# Fitting a nanobody to a helical face of ParE

How can a binder cover greasy and aromatic side chains while accommodating the positive charges around them? That is the problem posed by this largely helical site on the plasmid stabilization system protein ParE from Candidatus Kentron sp. DK, where leucines, tyrosines and a methionine lie among lysines and arginines.

Target sequence: MMAKLYFTERYKRDLLRIYKTSLRDFGYGTAQKTMRQIRAVEARLREDELIGKTDPEHHSHRFSFVSIRNSQKLFFEKDGDVIYMVTAGHDHRNWKVLLKGLERYTDEQISKSKR

Starting nanobody (VHH): EVQLVESGGGLVQPGGSLRLSCAASGRTSSVDLMAWFRQAPGQEREFVAGIFLSDGEKLYADSVRGRFTNSRDNSKNTLYLQMNSLRAEDTAVYYCAAIDVLDTSYNGPDPVLEYWGQGTLVTVSS

Both chains are numbered sequentially, without an antibody numbering scheme. Every complex here is a computed model, so structures and binding outcomes are predictions rather than measurements. Each mutant is made from, and compared with, the incumbent, the best design so far.

## V101I+E114A

What happens when CDR3 gains a methyl group at one position and loses a carboxylate at another?

Predicted binding stays about the same, and the starting design remains the incumbent. Ile101 keeps valine's contact with target Tyr19 and its backbone hydrogen bond to Arg39, but leaves Leu16. Ala114 gives up hydrogen bonds to target Tyr28 and Gln32, while binder Phe47 gains contact with Tyr28. Gains and losses may cancel.

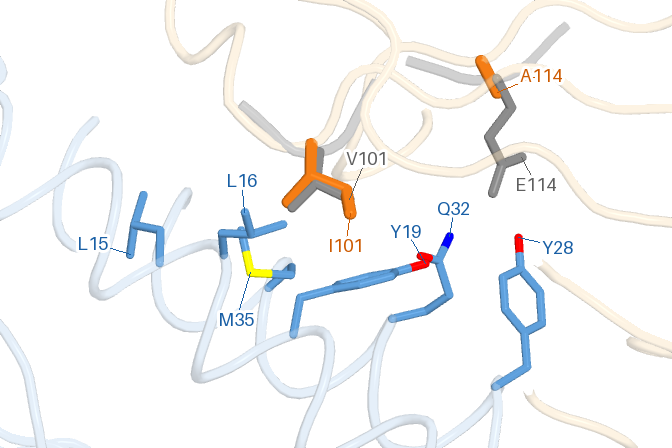
V101I+E114A is shown near target Tyr19, Tyr28 and Gln32, with old side chains gray, new ones orange and target residues blue. Throughout, dashed lines are the polar contacts of just the one model drawn; the discussion ignores those that don't recur across predictions.

## D55E+V101D

How does a longer acid in CDR2 fare alongside a new acid in CDR3?

This mutant underperforms badly in silico and yields no reliable pose. In the incumbent, Asp55 forms a salt bridge with target Lys20, and Val101 rests against target Leu16 and Tyr19. Burying a charge there is plausibly costly, though the edits cannot be judged separately.

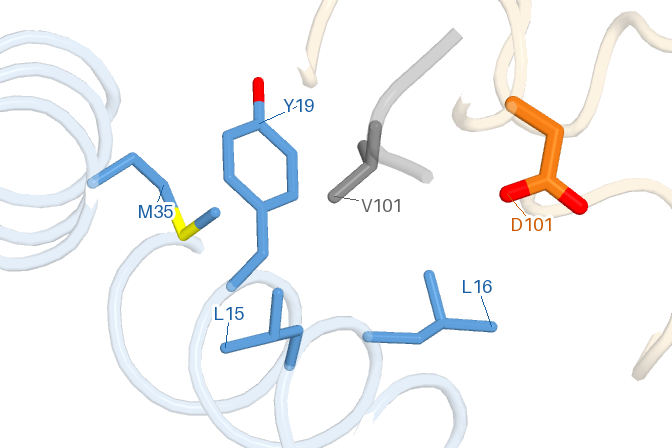
V101D is laid onto the earlier design's pose, near target Leu16, Tyr19 and Met35.

## S54Y+L59F

What do two more aromatic rings do for CDR2?

By the model, binding is about as likely as before, so neither is kept. Tyr54 lies against target Leu16, which serine only grazes, and Phe59 adds target Lys20 to leucine's contacts with Leu23 and Arg24. Binder Phe47 and Ile99 also pick up target Tyr28. More contact does not necessarily mean better predicted affinity.

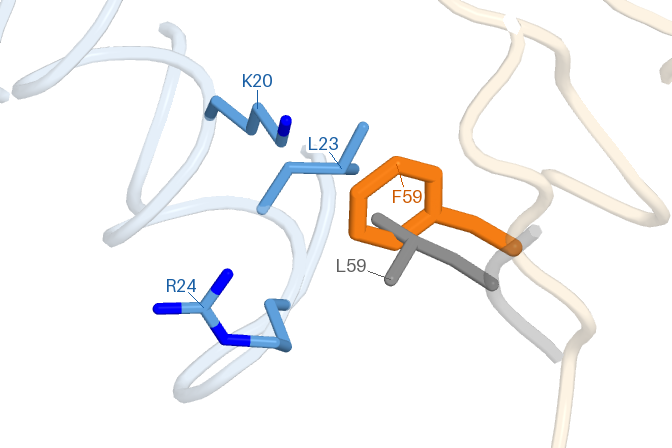
L59F appears beside target Lys20, Leu23 and Arg24.

## T104V

Does it matter if a CDR3 hydroxyl becomes a methyl?

Expected affinity hardly moves, and the incumbent stays. Valine sits against target Phe7 as the similarly shaped threonine does. A new backbone hydrogen bond to target Arg46 brings no evident advantage.

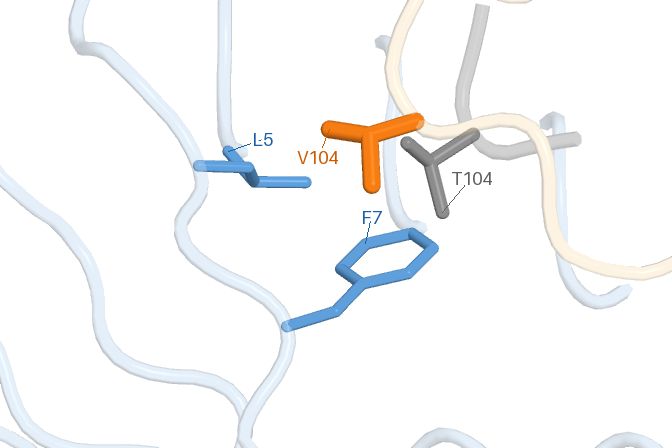
T104V is drawn with target Leu5 and Phe7.

## I99R+L102I

What follows when CDR3 takes an arginine and swaps a leucine for its isomer?

The model finds binding far less likely and cannot place the mutant with confidence. Beforehand, Ile99 brushes target Tyr19 and Tyr28, and Leu102 leans on target Lys12 and Leu16. A positive charge may suit this basic face poorly, or isoleucine's branching near the backbone may disturb the loop.

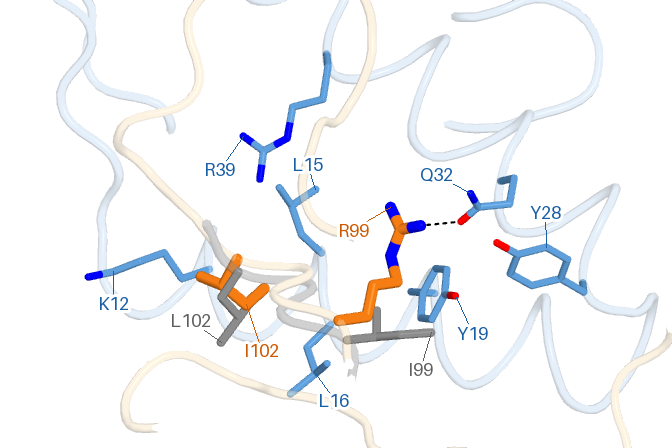
I99R+L102I is shown with target Lys12, Leu16, Tyr19 and Tyr28.

## L59N+N107D

How does the binder respond to an amide in CDR2 and an acid in CDR3?

The pair is expected to enhance affinity, and this mutant becomes the incumbent. Asn59 keeps leucine's contact with target Leu23 but loses Arg24, while binder Phe47 and Ile99 gain target Tyr28. Position 107 has no stable target partner before or after. Its new negative charge might complement the basic site from a distance, but the contacts do not settle which edit helps.

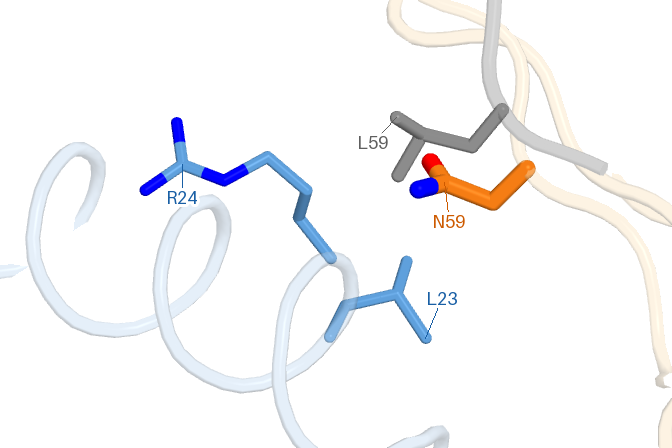
L59N is seen next to target Leu23 and Arg24.

## Y106L

What changes if leucine replaces a CDR3 tyrosine?

The mutant ties with the incumbent in silico and is set aside. Although Tyr106 touches target Arg46 in the starting design, it has no lasting contact in the incumbent, and leucine makes none either.

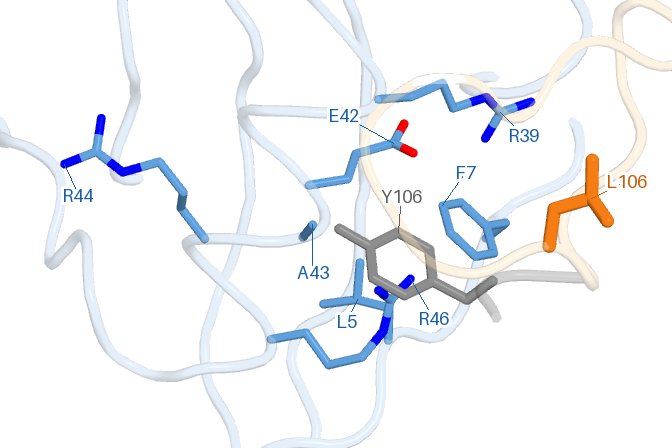
Y106L is pictured with target Leu5, Phe7, Arg39 and Arg46.

## I99L+V101T

What comes of moving one CDR3 branch and adding a hydroxyl nearby?

These edits are expected to reduce affinity and are dropped. Leu99 retains contact with target Tyr28. Thr101 keeps target Tyr19, Met35 and the backbone bond to Arg39, and even adds a hydrogen bond to Tyr19, but loses Leu16. Binder Leu102 and Val112 also part from target Lys12 and Met35, respectively. The new bond may not repay the lost packing.

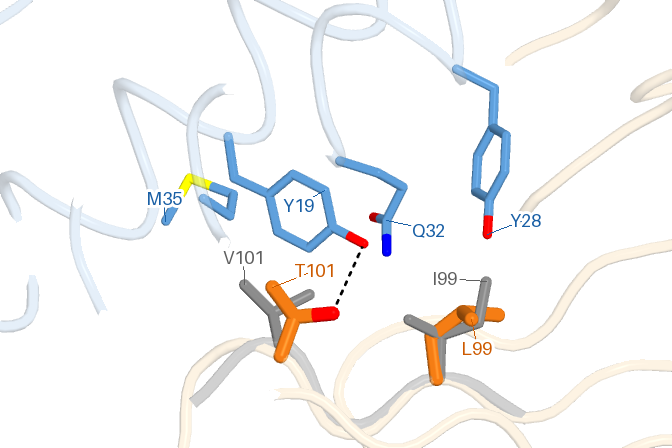
I99L+V101T is shown near target Tyr19, Tyr28 and Met35, with the old binder laid onto the new pose.

## D103E+P111W

How does CDR3 handle a longer acid plus tryptophan in place of proline?

By the model, this mutant is much less likely to bind. Glu103 loses aspartate's faint contact with target Arg39. Trp111 keeps proline's contact with target Met35 but trades Arg36 for Arg39. Meanwhile, binder Val101 loses its backbone bond to Arg39, and binder Val112 leaves Met35. Replacing a compact, rigid residue with a bulky one may distort the loop, though either edit could contribute.

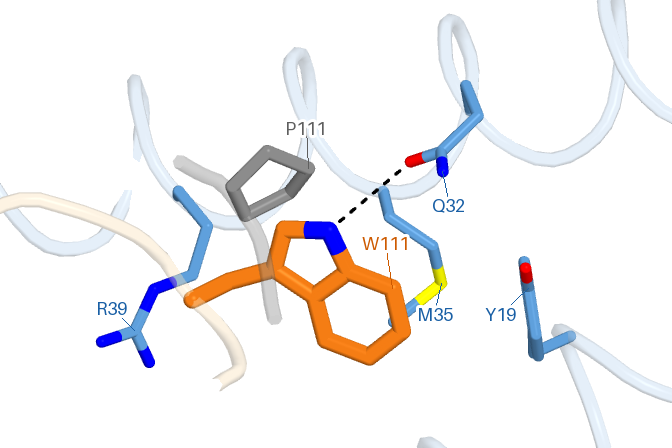
P111W appears near target Met35 and Arg39, with the old binder superposed on the new pose.

## D55H+Y106S

What is the effect of histidine in CDR2 together with serine in CDR3?

Predicted affinity falls sharply, and the pose shifts. His55 only skims target Lys20, where aspartate forms a salt bridge, while position 106 has no steady partner either way. The lost bridge is the likelier cause, although a serine effect on loop shape remains possible.

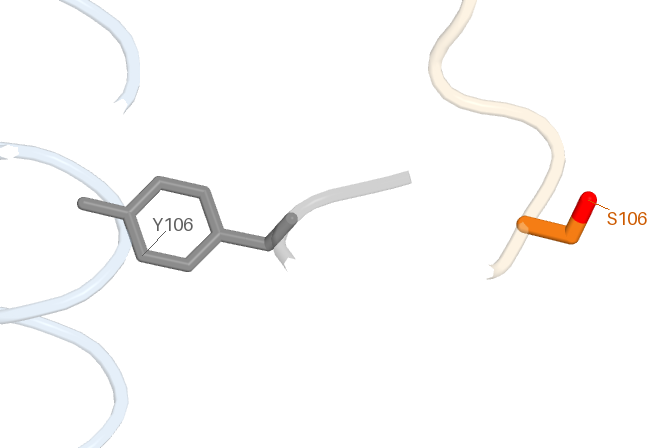
Y106S is shown with the old binder laid onto the new pose and no target residue close enough to draw.

## G108S

Does giving a CDR3 glycine a side chain alter anything?

The prediction is essentially unchanged, so glycine stays. Neither residue holds a target contact, and the loop appears to tolerate the small addition.

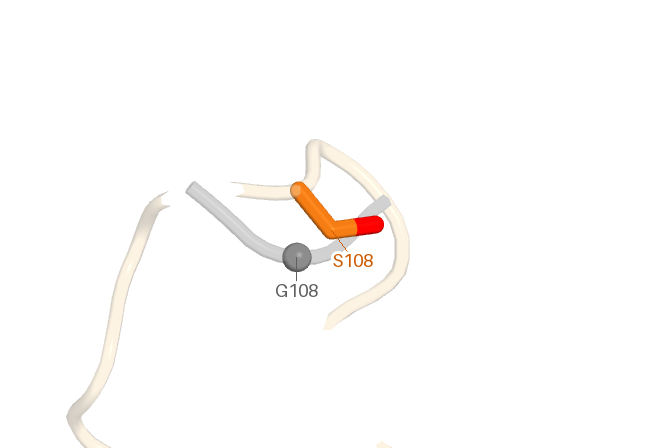
G108S is shown without target residues, as none lies near enough.

## L33Q+E114I

What if a CDR1 position turns polar while a CDR3 position turns nonpolar?

The mutant performs much like the incumbent in silico and is not retained. Position 33 moves from target Leu23 to Tyr19, where glutamine both packs and makes a hydrogen bond. Ile114 forfeits hydrogen bonds to target Tyr28 and Gln32, merely grazing Tyr28. Binder Ile99 and Val101 also lose target Tyr28 and Met35, respectively. The glutamine's contacts may offset these losses.

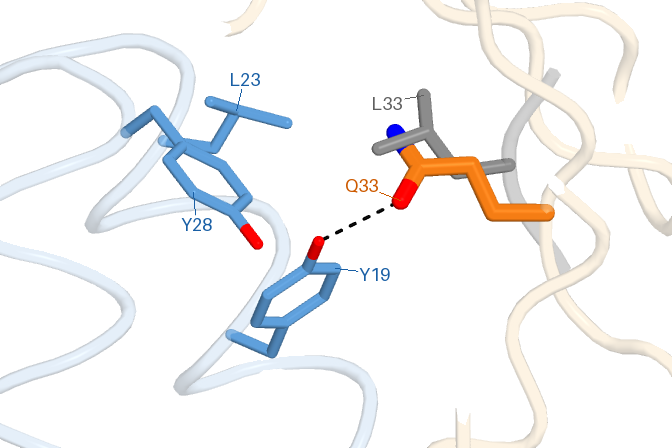
L33Q is drawn among target Tyr19, Leu23 and Tyr28.

## L102W+E114W

How do two tryptophans fare in CDR3?

Together they underperform by a wide margin in silico. Trp102 keeps target Lys12 and Leu15, loses Leu16, reaches Phe7, Tyr11 and Arg39, and hydrogen-bonds to the Lys12 backbone. Trp114 lies against target Tyr28 without glutamate's hydrogen bonds. Binder Ile99 and Val101 lose the same contacts as in the previous, neutral mutant, so those losses alone are an unlikely explanation. Strain from the added bulk is one possibility.

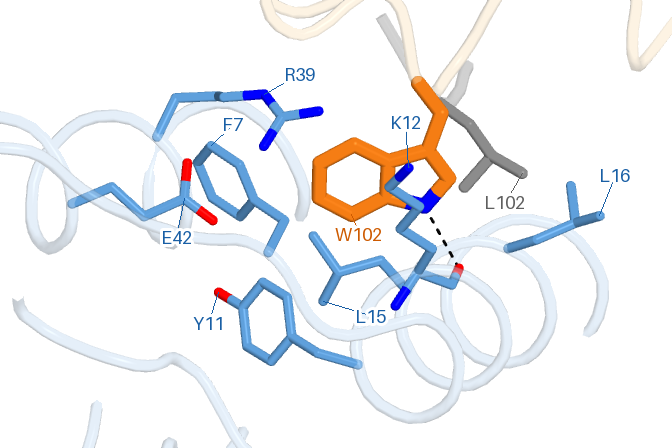
L102W is displayed with target Phe7, Tyr11, Lys12, Leu15 and Arg39.

## V112P

What does a second consecutive proline do to CDR3?

The mutant outperforms the incumbent in silico and replaces it. Pro112 keeps valine's contact with target Met35 and adds Gln32. This edit stands alone, so it earns the credit. Beyond the extra packing, its ring may hold the loop in a suitable shape.

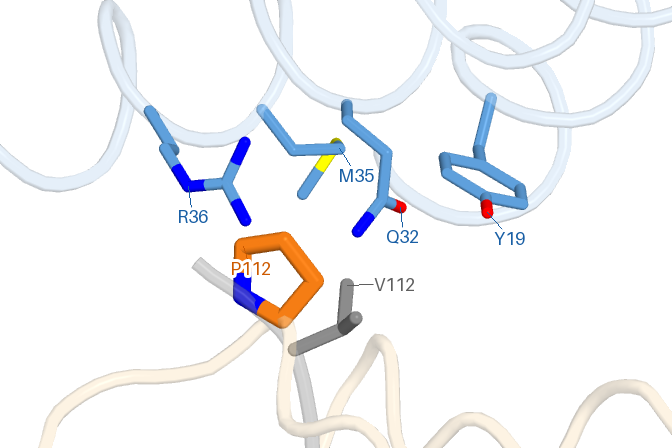
V112P is shown by target Tyr19, Gln32, Met35 and Arg36.

## V101I+T104V

What happens when two earlier CDR3 edits meet in this background?

Binding becomes more likely, by the model, and both edits are kept. Ile101 retains target Tyr19 and Met35 and restores a backbone hydrogen bond to Arg39 that the incumbent lacks. Val104 stays on target Phe7. Binder Leu102 and Pro111 also gain backbone bonds to Arg39, and binder Glu57 settles against target Lys20. Slightly greasier side chains may seat the loop better. Both edits appeared in neutral mutants earlier, so their pairing or the changed background may matter.

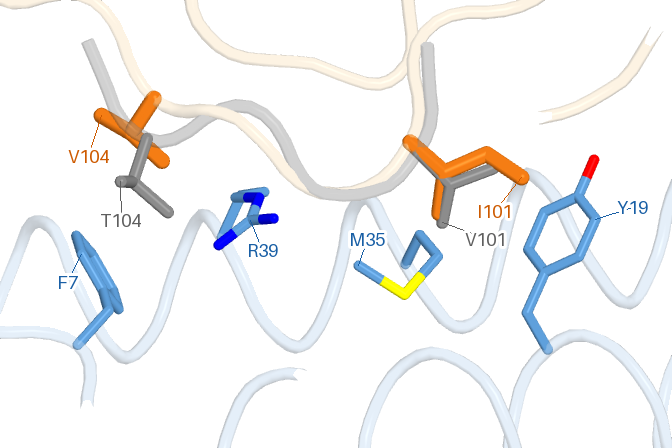
V101I+T104V is seen with target Phe7, Tyr19, Met35 and Arg39.

## What this target wants from a binder

The best design overall is L59N+V101I+T104V+N107D+V112P, which far outperforms the start in silico and has a confidently modeled interface.

Final sequence: EVQLVESGGGLVQPGGSLRLSCAASGRTSSVDLMAWFRQAPGQEREFVAGIFLSDGEKNYADSVRGRFTNSRDNSKNTLYLQMNSLRAEDTAVYYCAAIDILDVSYDGPDPPLEYWGQGTLVTVSS

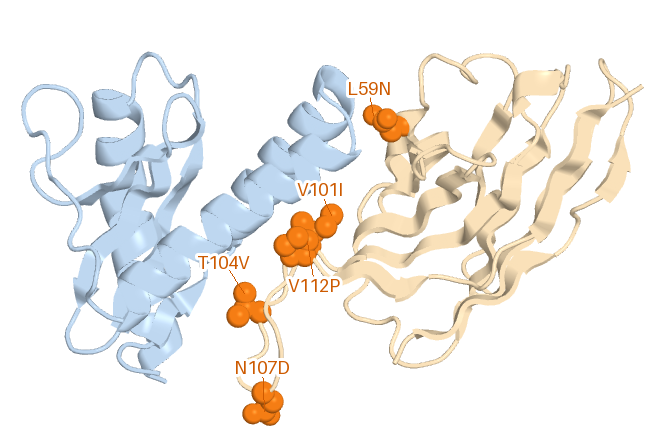
The whole final complex shows the target in pale blue and the binder in pale orange, with side chains that differ from the start as orange spheres.

The predictions favor moderately sized nonpolar side chains along CDR3: Ile101 on target Tyr19 and Met35, Leu102 on target Leu15 and Leu16, Val104 on target Phe7, and Pro112 on target Gln32, Met35 and Arg36. They also favor a loop shape that offers backbone hydrogen bonds from positions 101, 102 and 111 to target Arg39. Binder aromatics extend the patch, with Phe52 spanning target Leu16, Tyr19, Lys20 and Leu23, and framework Phe37 and Phe47 meeting target Tyr28.

Acids complement the surrounding charges in the model. Binder Asp55 and Glu57 pair with target Lys20, and binder Asp110 with target Arg46. Binder Glu114 hydrogen-bonds to target Tyr28 and Gln32 but seems more replaceable.

The predictions disfavor mutants with a polar or charged residue at 101, arginine at 99, histidine at 55, or tryptophan at 102 or 111. Each came with a second edit, so these warnings are inferences. Added contacts alone are a poor guide to predicted affinity here.